User: The target is tryptophan 2,3-dioxygenase: MSGGCPYFEKKHLLFKSKLLRNEEEADDSQKGINKASEGGIIYGDYLQLDKVVTAQVLQSELKGNKIHDEHLFIVTHQAYELWFKQILWELDSVREIFISGHVSTSESKSTLTNISIRAVCLFFFLN
The starting design is a 64-residue minibinder: QPVDYGEKIVDEKVEEIKKITGGKSKEAEAIIELYRAIGKKMTEHLKDFNKNSSASQKILKMLQ

Here is the predicted structure of the unmutated complex.
């Protein structure tokens, strides 16, 4: 059961690499992104990246003695909290099935099994 | 002082499932166990990080 979700490792590194290159494309692709968003949403707005990447406030810097590694401490904890939130999201979805009283349907049992497996995979991914 | 931070988050959810199912469903028992495991993991996250980094301890002293 542990180690059944190795594909998570690679996708998150690629995502970060793309964010680092956004500045080089912003002035050319901003026009195309804005035009396409008449029926959609811009990537940064969809993910609310301005909130996510500005939520790192170093207390050591505010106190006048910057500790360089504090930024890593903050980002590491923020990442864990987001993954904990995802696991709770999956478990809460299972709980809603129990509350609804629809547990006995074949569709509900399949959904419950799939979501439960995903929660277990995410739990072991965070080991 | 989040000694049982994660456990408190999941406790009401666990009790709701127990009330609805009467504690007899194998599926309910499995989900309750997962809730409790993640609650403990959330709490352990703070404790393990504190143990494993001298930078973490400097930061935590500063935050008091």
């Amino acid at each position: 059961m542990s180690g059944g979700c190795p594909y998570f490792e690679k996708k998150h590194l690629l995502f970060k690499s793309k964010l680092l290159r956004n500045e080089e494309e912003a002035d050319d692709s901003q026009k195309g992104i804005n035009k396409a968003s008449e029926g959609g949403i811009i990537y940064g707005d969809y993910l609310q990246l301005d909130k996510v990447v500005t939520a790192q406030v170093l207390q050591s810097e505010l106190k006048g003695n910057k500790i360089h590694d504090e930024h890593l401490f903050i980002v590491t904890h923020q990442a864990y909290e987001l993954w904990f939130k995802q696991i709770l999201w999956e478990l809460d979805s299972v709980r809603e099935i129990f509350i609804s009283g629809h547990v006995s349907t074949s569709e509900s049992k399949s959904t419950l099994t799939n979501i439960s497996i995903r929660a277990v995979c995410l739990f072991f991914f965070l080991n | 002082q989040p000694v049982d931070y994660g456990e408190k988050i999941v406790d009401e959810k666990v009790e709701e499932i127990k009330k609805i199912t009467g504690g007899k469903s194998k599926e309910a028992e499995a989900i309750i166990e997962l809730y409790r495991a993640i609650g403990k993991k959330m709490t352990e996250h703070l404790k393990d990080f504190n143990k494993n980094s001298s930078a973490s301890q400097k930061i935590l002293k500063m935050l008091q």
How does it sit?

Model: The binder's three helices lie along a largely helical surface. Helix 1 meets target Asp92, Arg95 and Ile99. Helix 2 follows a hydrophobic stretch including target Phe84, Leu88, Leu91 and Phe123, and helix 3 reaches target Phe73. Substitutions always refer to the binder, and residues numbered above 64 always belong to the target. Every structure and effect here is a computational prediction, with no binding measurements behind it.

User: Tyr35 touches target Leu88 and Leu91 and hydrogen-bonds to Asp92 and the nearby backbone. What does Tyr35Leu do?

Model: This mutant is predicted to bind much more tightly and becomes the incumbent. The pose shifts: Leu35 meets Ile87, Glu90, Leu91 and Ala119, while helix 1 gains Phe84 and Leu88. Losing the tyrosine's hydrogen bonds may free the binder to cover more hydrophobic surface.

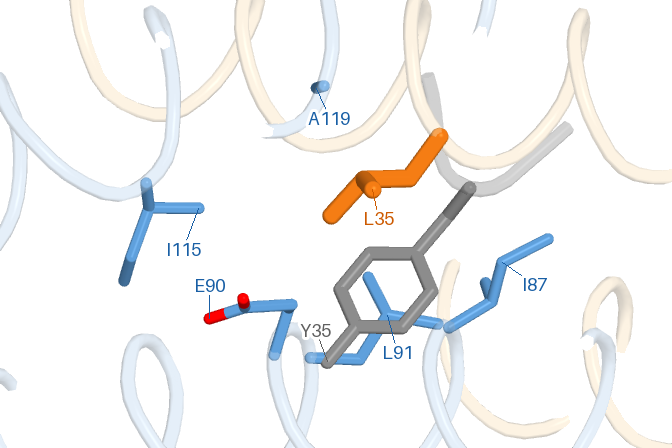
Tyr35Leu near target Ile87, Leu91 and Ala119, with the old binder laid onto the new pose, the old side chain gray, the new one orange and target residues blue. Throughout, dashed lines are the polar contacts of just the one model drawn; the description keeps to bonds found in a majority of the models.

User: Ile38 now contacts Ile87, Ala119, Leu122 and Phe123. What about Ile38Ser?

Model: Predicted binding is about the same, so the incumbent stays. Ser38 keeps only Leu122, but binder Ala37 picks up Phe123, perhaps compensating.

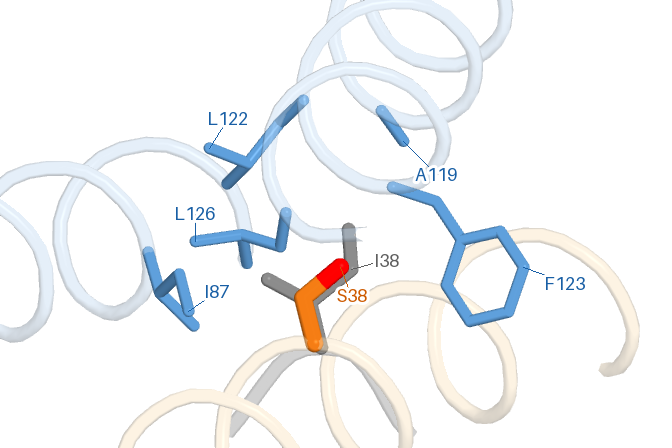
Ile38Ser beside target Ile87, Leu122 and Phe123.

User: And Leu35Ile/Met42Arg/Phe49Trp/Ile59Leu? Leu35 touches Ile87 and Leu91, Met42 lies among Tyr80, Trp83, Phe84, Ile87 and Leu126, and Phe49 and binder Ile59 share Phe73.

Model: The mutant is predicted to bind much more weakly, and no reliable placement emerges. A charged arginine in Met42's hydrophobic surroundings is a plausible cause, though no substitution is isolated.

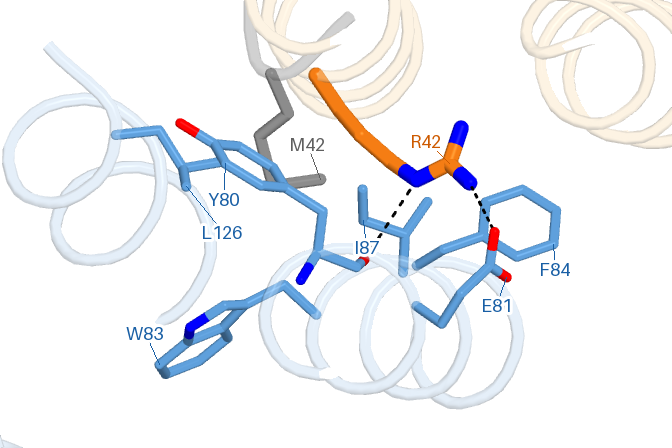
Met42Arg with target Tyr80, Trp83, Phe84 and Leu126.

User: What of Gly6Pro/Leu35Tyr/Ile38Ser/His45Gln? Gly6 grazes Glu81 and Phe84, Leu35 and Ile38 share Ile87 and Ala119, and His45 hydrogen-bonds to Tyr80 and the Leu126 backbone.

Model: Together they are predicted to bind more tightly, and all four carry forward in the new incumbent. Pro6 rests against Phe84, and Gln45 preserves the histidine's hydrogen bonds. Tyr35 keeps the leucine's partners, adds Leu122 and hydrogen-bonds to the Ala119 backbone. The small Ser38 may leave room for the ring, but the credit belongs to the set.

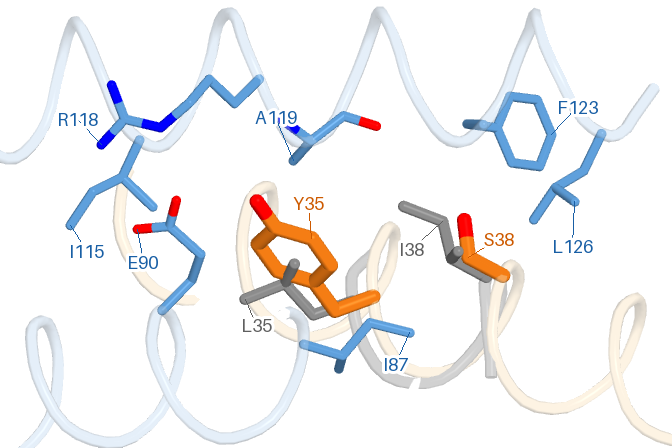
Leu35Tyr and Ile38Ser near target Ile87, Ala119 and Phe123.

User: Ser25 and Ala28 touch Phe98, Ile32 touches Leu91, and Leu46 meets His77 and Tyr80. How does Ser25Pro/Ala28Val/Ile32Leu/Leu46Phe fare?

Model: Much weaker binding is predicted. Val28 adds Leu112, but Leu32 only brushes Leu91, Phe46 loses Tyr80, and binder Met42 loses Ile87. The new shapes may disturb how helix 2 sits.

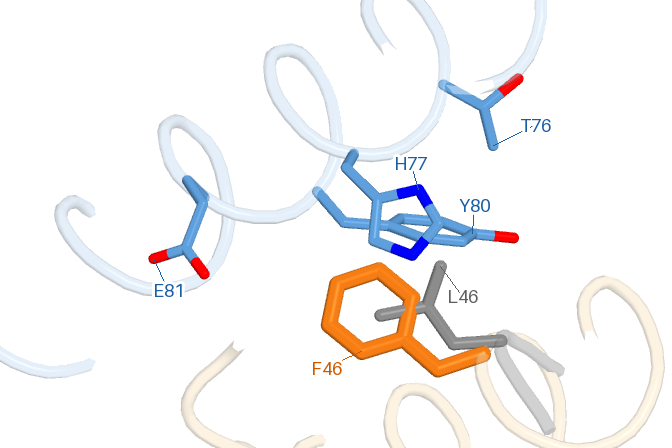
Leu46Phe beside target His77 and Tyr80.

User: And Leu46Phe alone, at that His77 and Tyr80 contact?

Model: By itself it is predicted to bind much more weakly. Phe46 keeps both partners and adds Glu81, yet binder Ile9 and Val10 lose Leu88. The bulkier ring seems to improve local contact at the expense of helix 1.

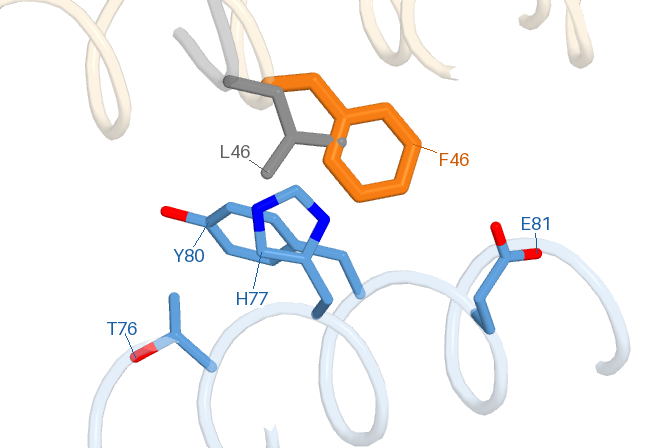
Leu46Phe with target His77, Tyr80 and Glu81.

User: Ala55, in helix 3, touches Asp69. What happens with Ala55Val?

Model: The mutant is predicted to bind more weakly. Val55 adds Ile67, but binder Met62 loses target Ser60 and binder Ile31 loses Ile115. A branched side chain may nudge the binder out of place.

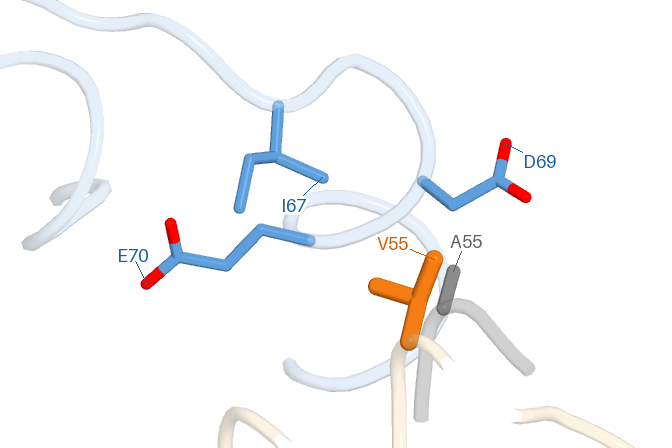
Ala55Val near target Ile67 and Asp69.

User: Consider Ile9Asn/Ile17Arg/Ile20Leu/Leu46Val. Ile9 touches Leu88, Ile17 meets Leu91 and Arg95, Ile20 meets Arg95, Phe98 and Ile99, and Leu46 meets His77 and Tyr80.

Model: Predicted binding is far weaker. Asn9 has no lasting contact, Leu20 keeps only Arg95, and Val46 only Tyr80. Arg17 forms a salt bridge with Asp92, but binder Lys13 loses its own, and Arg95 is close by. Lost hydrophobic contact and charge repulsion could both contribute.

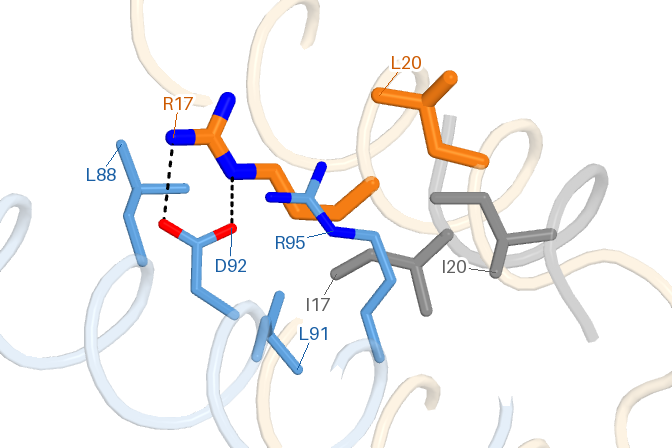
Ile17Arg and Ile20Leu near target Leu91, Asp92 and Arg95, with the old binder laid onto the new pose.

User: What about Lys13Phe/Ile17Arg/Ile32Phe/Tyr35Ala? All four original residues touch Leu91, while Lys13 also pairs with Asp92 and Tyr35 reaches Ala119 and Leu122.

Model: This combination is predicted to bind much more weakly. Phe13 gains Leu88 and Phe32 gains Val94, but Ala35 retains only Leu91, and Arg17 again pairs with Asp92 close to Arg95. The space vacated by the tyrosine is one suspect among several.

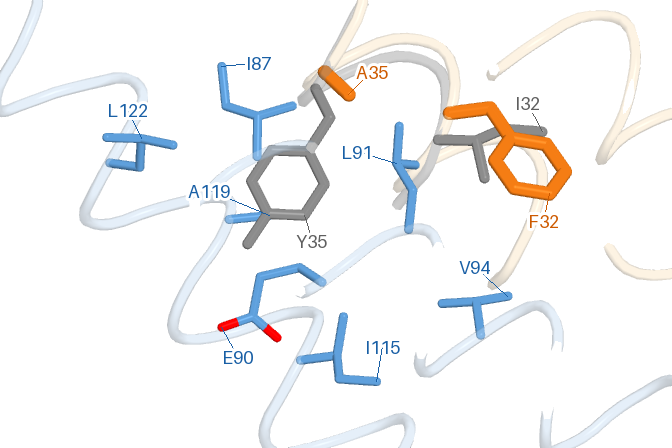
Tyr35Ala and Ile32Phe near target Ile87, Leu91, Val94 and Ala119.

User: Ser38 touches Leu122. What does Ser38Ala do?

Model: It brings a large drop in predicted binding strength. Ala38 adds Phe123, while binder Leu34 loses Val120 and Phe123. These contacts don't readily explain the size of the effect, especially as isoleucine and serine fare alike alongside Leu35.

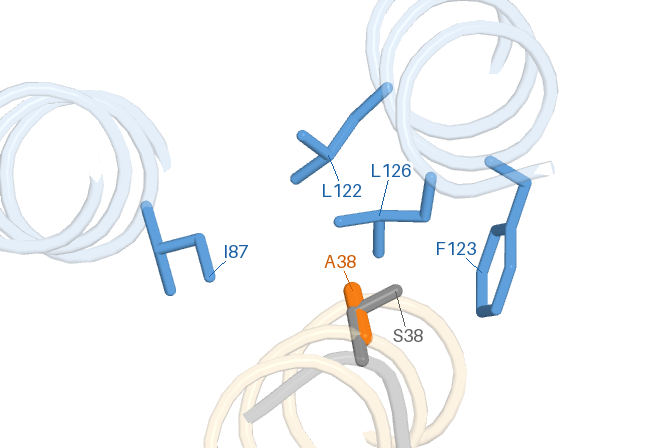
Ser38Ala beside target Leu122 and Phe123.

User: And Pro6Gly/Ser38Ile/Gln45His/Met62Leu? Pro6 touches Phe84, Ser38 touches Leu122, Gln45 bonds to Tyr80 and Leu126, and Met62 meets target Gln59, Ser60 and Lys63.

Model: The mutant is predicted to bind far more weakly. The pose shifts, Ile38 moves to Phe84, His45 bonds to His77, and Leu62 keeps only target Ser60. This is the starting sequence plus Met62Leu, so it probably slips back toward the starting arrangement.

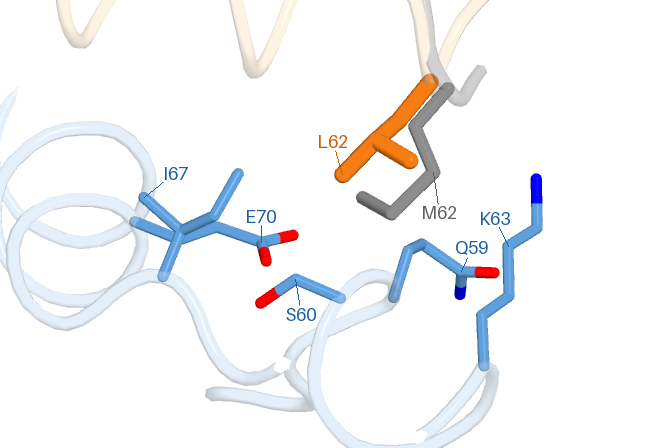
Met62Leu near target Gln59, Ser60 and Lys63.

User: Pro6 touches Phe84, Ile9 touches Leu88, Ile20 meets Arg95, Phe98 and Ile99, and binder Ile59 meets Glu70 and Phe73. How does Pro6Ser/Ile9Leu/Ile20Leu/Ile59Val compare?

Model: It is predicted to bind about as tightly, and the incumbent stands. Ser6 keeps Phe84 and hydrogen-bonds to Glu81, Leu9 and Val59 retain their partners, and Leu20 keeps only Ile99. These positions appear to tolerate modest changes, at least together.

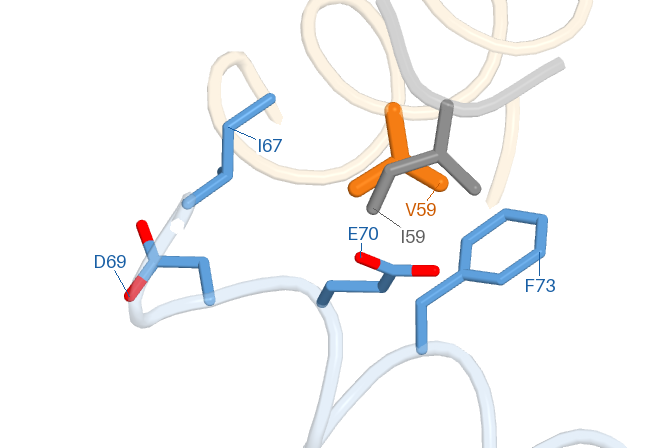
Ile59Val beside target Glu70 and Phe73.

User: What about Met42Lys, amid Tyr80, Trp83, Phe84, Ile87 and Leu126?

Model: The prediction is much weaker binding, without any dependable pose. Lysine is long and flexible like methionine, so the likely problem is burying its charge among hydrophobic residues. That also fits the mutant containing Met42Arg.

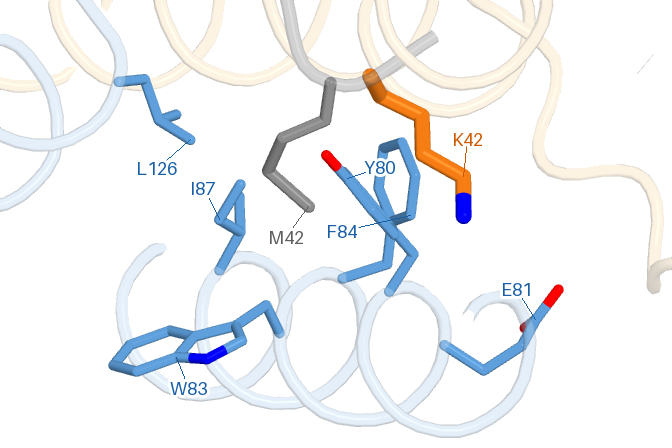
Met42Lys among target Tyr80, Trp83, Phe84 and Leu126, with the mutant laid onto the earlier design's pose.

User: Tyr35 now touches Ile87, Glu90, Leu91, Ala119 and Leu122, bonding to the Ala119 backbone. What does Tyr35Leu do here?

Model: Here it is predicted to bind more weakly. Leu35 gives up Leu122 and the hydrogen bond. Context probably explains the reversal: leucine first helps the binder change pose, but in this pose, beside Ser38, tyrosine fills the site better.

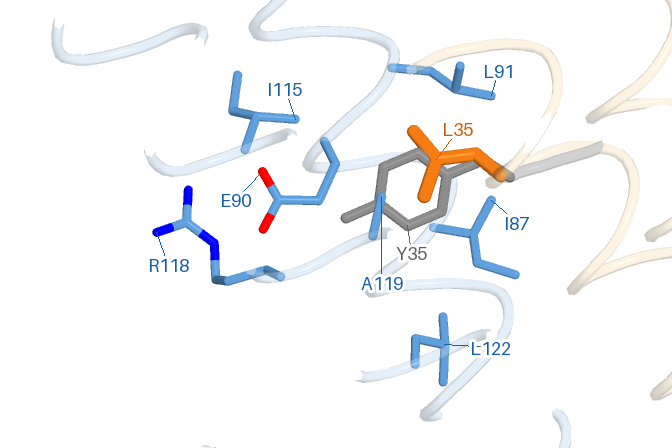
Tyr35Leu near target Ile87, Ala119 and Leu122.

User: Ser56 lies against Phe73. And Ser56Gly?

Model: Binding is predicted to weaken greatly. Gly56 hardly reaches Phe73, the pose shifts, and binder Tyr35 returns to its starting partners, Leu88, Leu91 and Asp92. Glycine may loosen helix 3 as well as removing a contact.

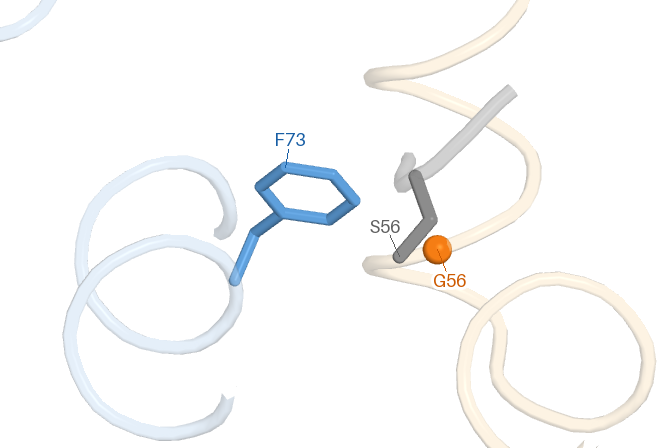
Ser56Gly beside target Phe73.

User: Asn50 hydrogen-bonds to His77. What happens with Asn50Tyr?

Model: This mutant is predicted to bind much more weakly. Tyr50 still bonds to His77 and adds Phe73, but distant contacts with Leu88 and Ile115 disappear. As at position 46, extra bulk may unsettle the overall fit.

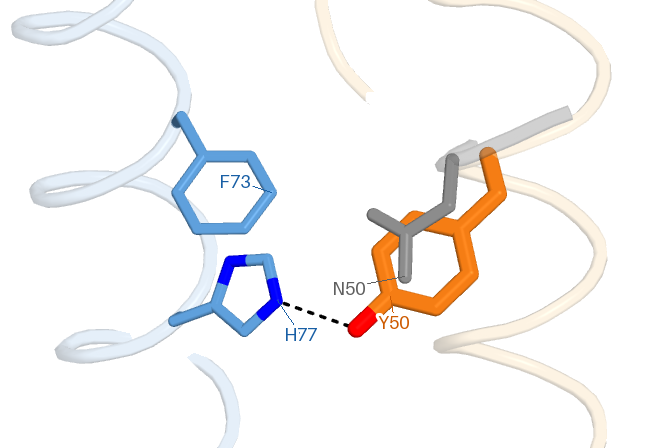
Asn50Tyr with target Phe73 and His77.

User: What of Ile31Phe/Ser38Glu/Gly39Asn/Leu46Ile? Ile31 contacts Val94, Leu112, Ile115 and Ser116, Ser38 touches Leu122, Gly39 skims Phe84 and Ile87, and Leu46 meets His77 and Tyr80.

Model: Far weaker binding is predicted. Phe31 loses Val94 and Ile115, Glu38 brings a charge against Phe123, Asn39 touches Ile87, and Ile46 keeps its partners. Binder Leu34 and Ala37 lose Phe123, suggesting crowding along helix 2, though the blame can't be divided.

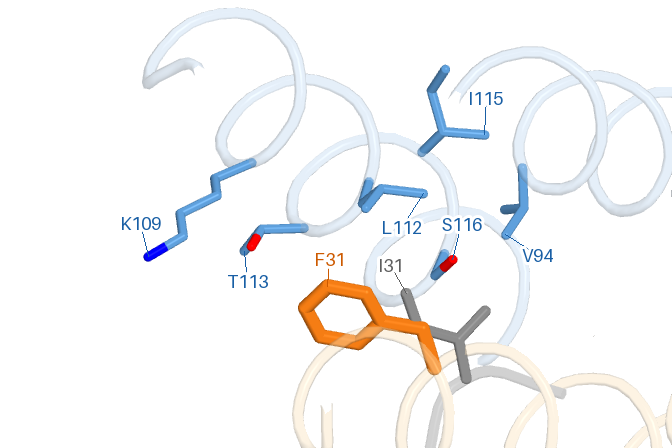
Ile31Phe near target Val94, Leu112, Ile115 and Ser116.

User: Phe49 contacts Leu72, Phe73, Thr76 and His77. How does Phe49Met fare?

Model: Predicted binding is essentially unchanged, and the incumbent remains. Met49 keeps only Thr76, and binder Asn50 loses its bond to His77. Those contacts may contribute less than they appear to.

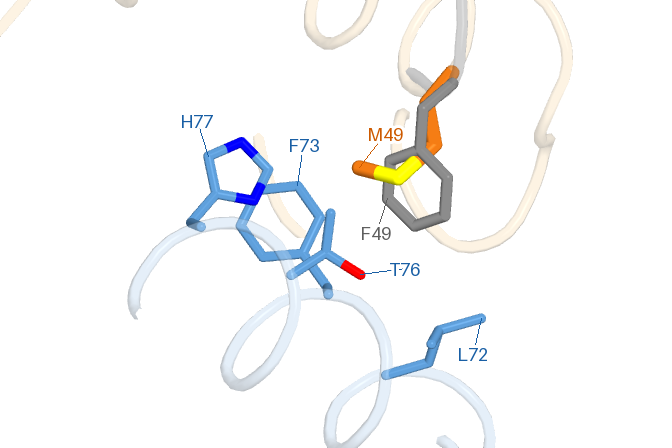
Phe49Met near target Phe73, Thr76 and His77.

User: Which design is best overall, and what does this target want?

Model: The best is the incumbent, which differs from the start by Gly6Pro/Ile38Ser/His45Gln: QPVDYPEKIVDEKVEEIKKITGGKSKEAEAIIELYRASGKKMTEQLKDFNKNSSASQKILKMLQ

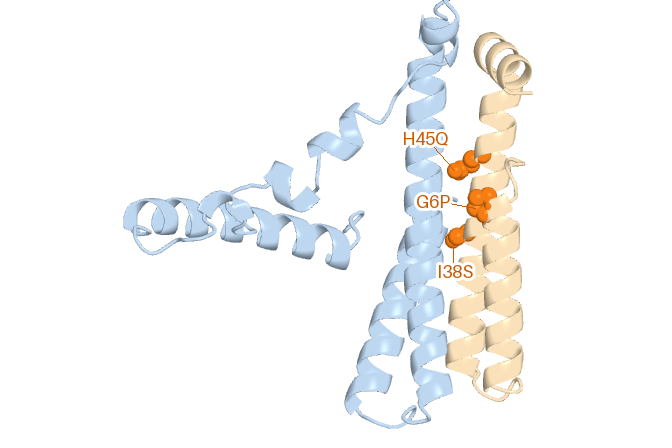
The whole final complex, with the target pale blue, the binder pale orange and side chains that differ from the start as orange spheres.

It is predicted to bind much more tightly than the starting design, with a confidently modelled interface.

The predictions favor a hydrophobic center on binder helix 2. Position 42 suits an uncharged methionine amid target Tyr80, Trp83 and Phe84, and position 35 a tyrosine reaching the Ala119 backbone, accompanied by serine at 38. Leucine suits position 46, and Gln45 supplies hydrogen bonds to Tyr80 and Leu126. On helix 1, aliphatic residues at 9 and 10 cover target Leu88, a contact often lost in mutants predicted to bind more weakly. On helix 3, the predictions favor alanine at 55 and serine at 56.

They disfavor positive charge at binder position 42, bulky rings at 46 and 50, alanine at 38, valine at 55 and glycine at 56. Positions 6, 9, 20, 49 and 59 look more forgiving of modest changes. Throughout, preserving the fit of the whole binder appears to matter more than gaining a local contact.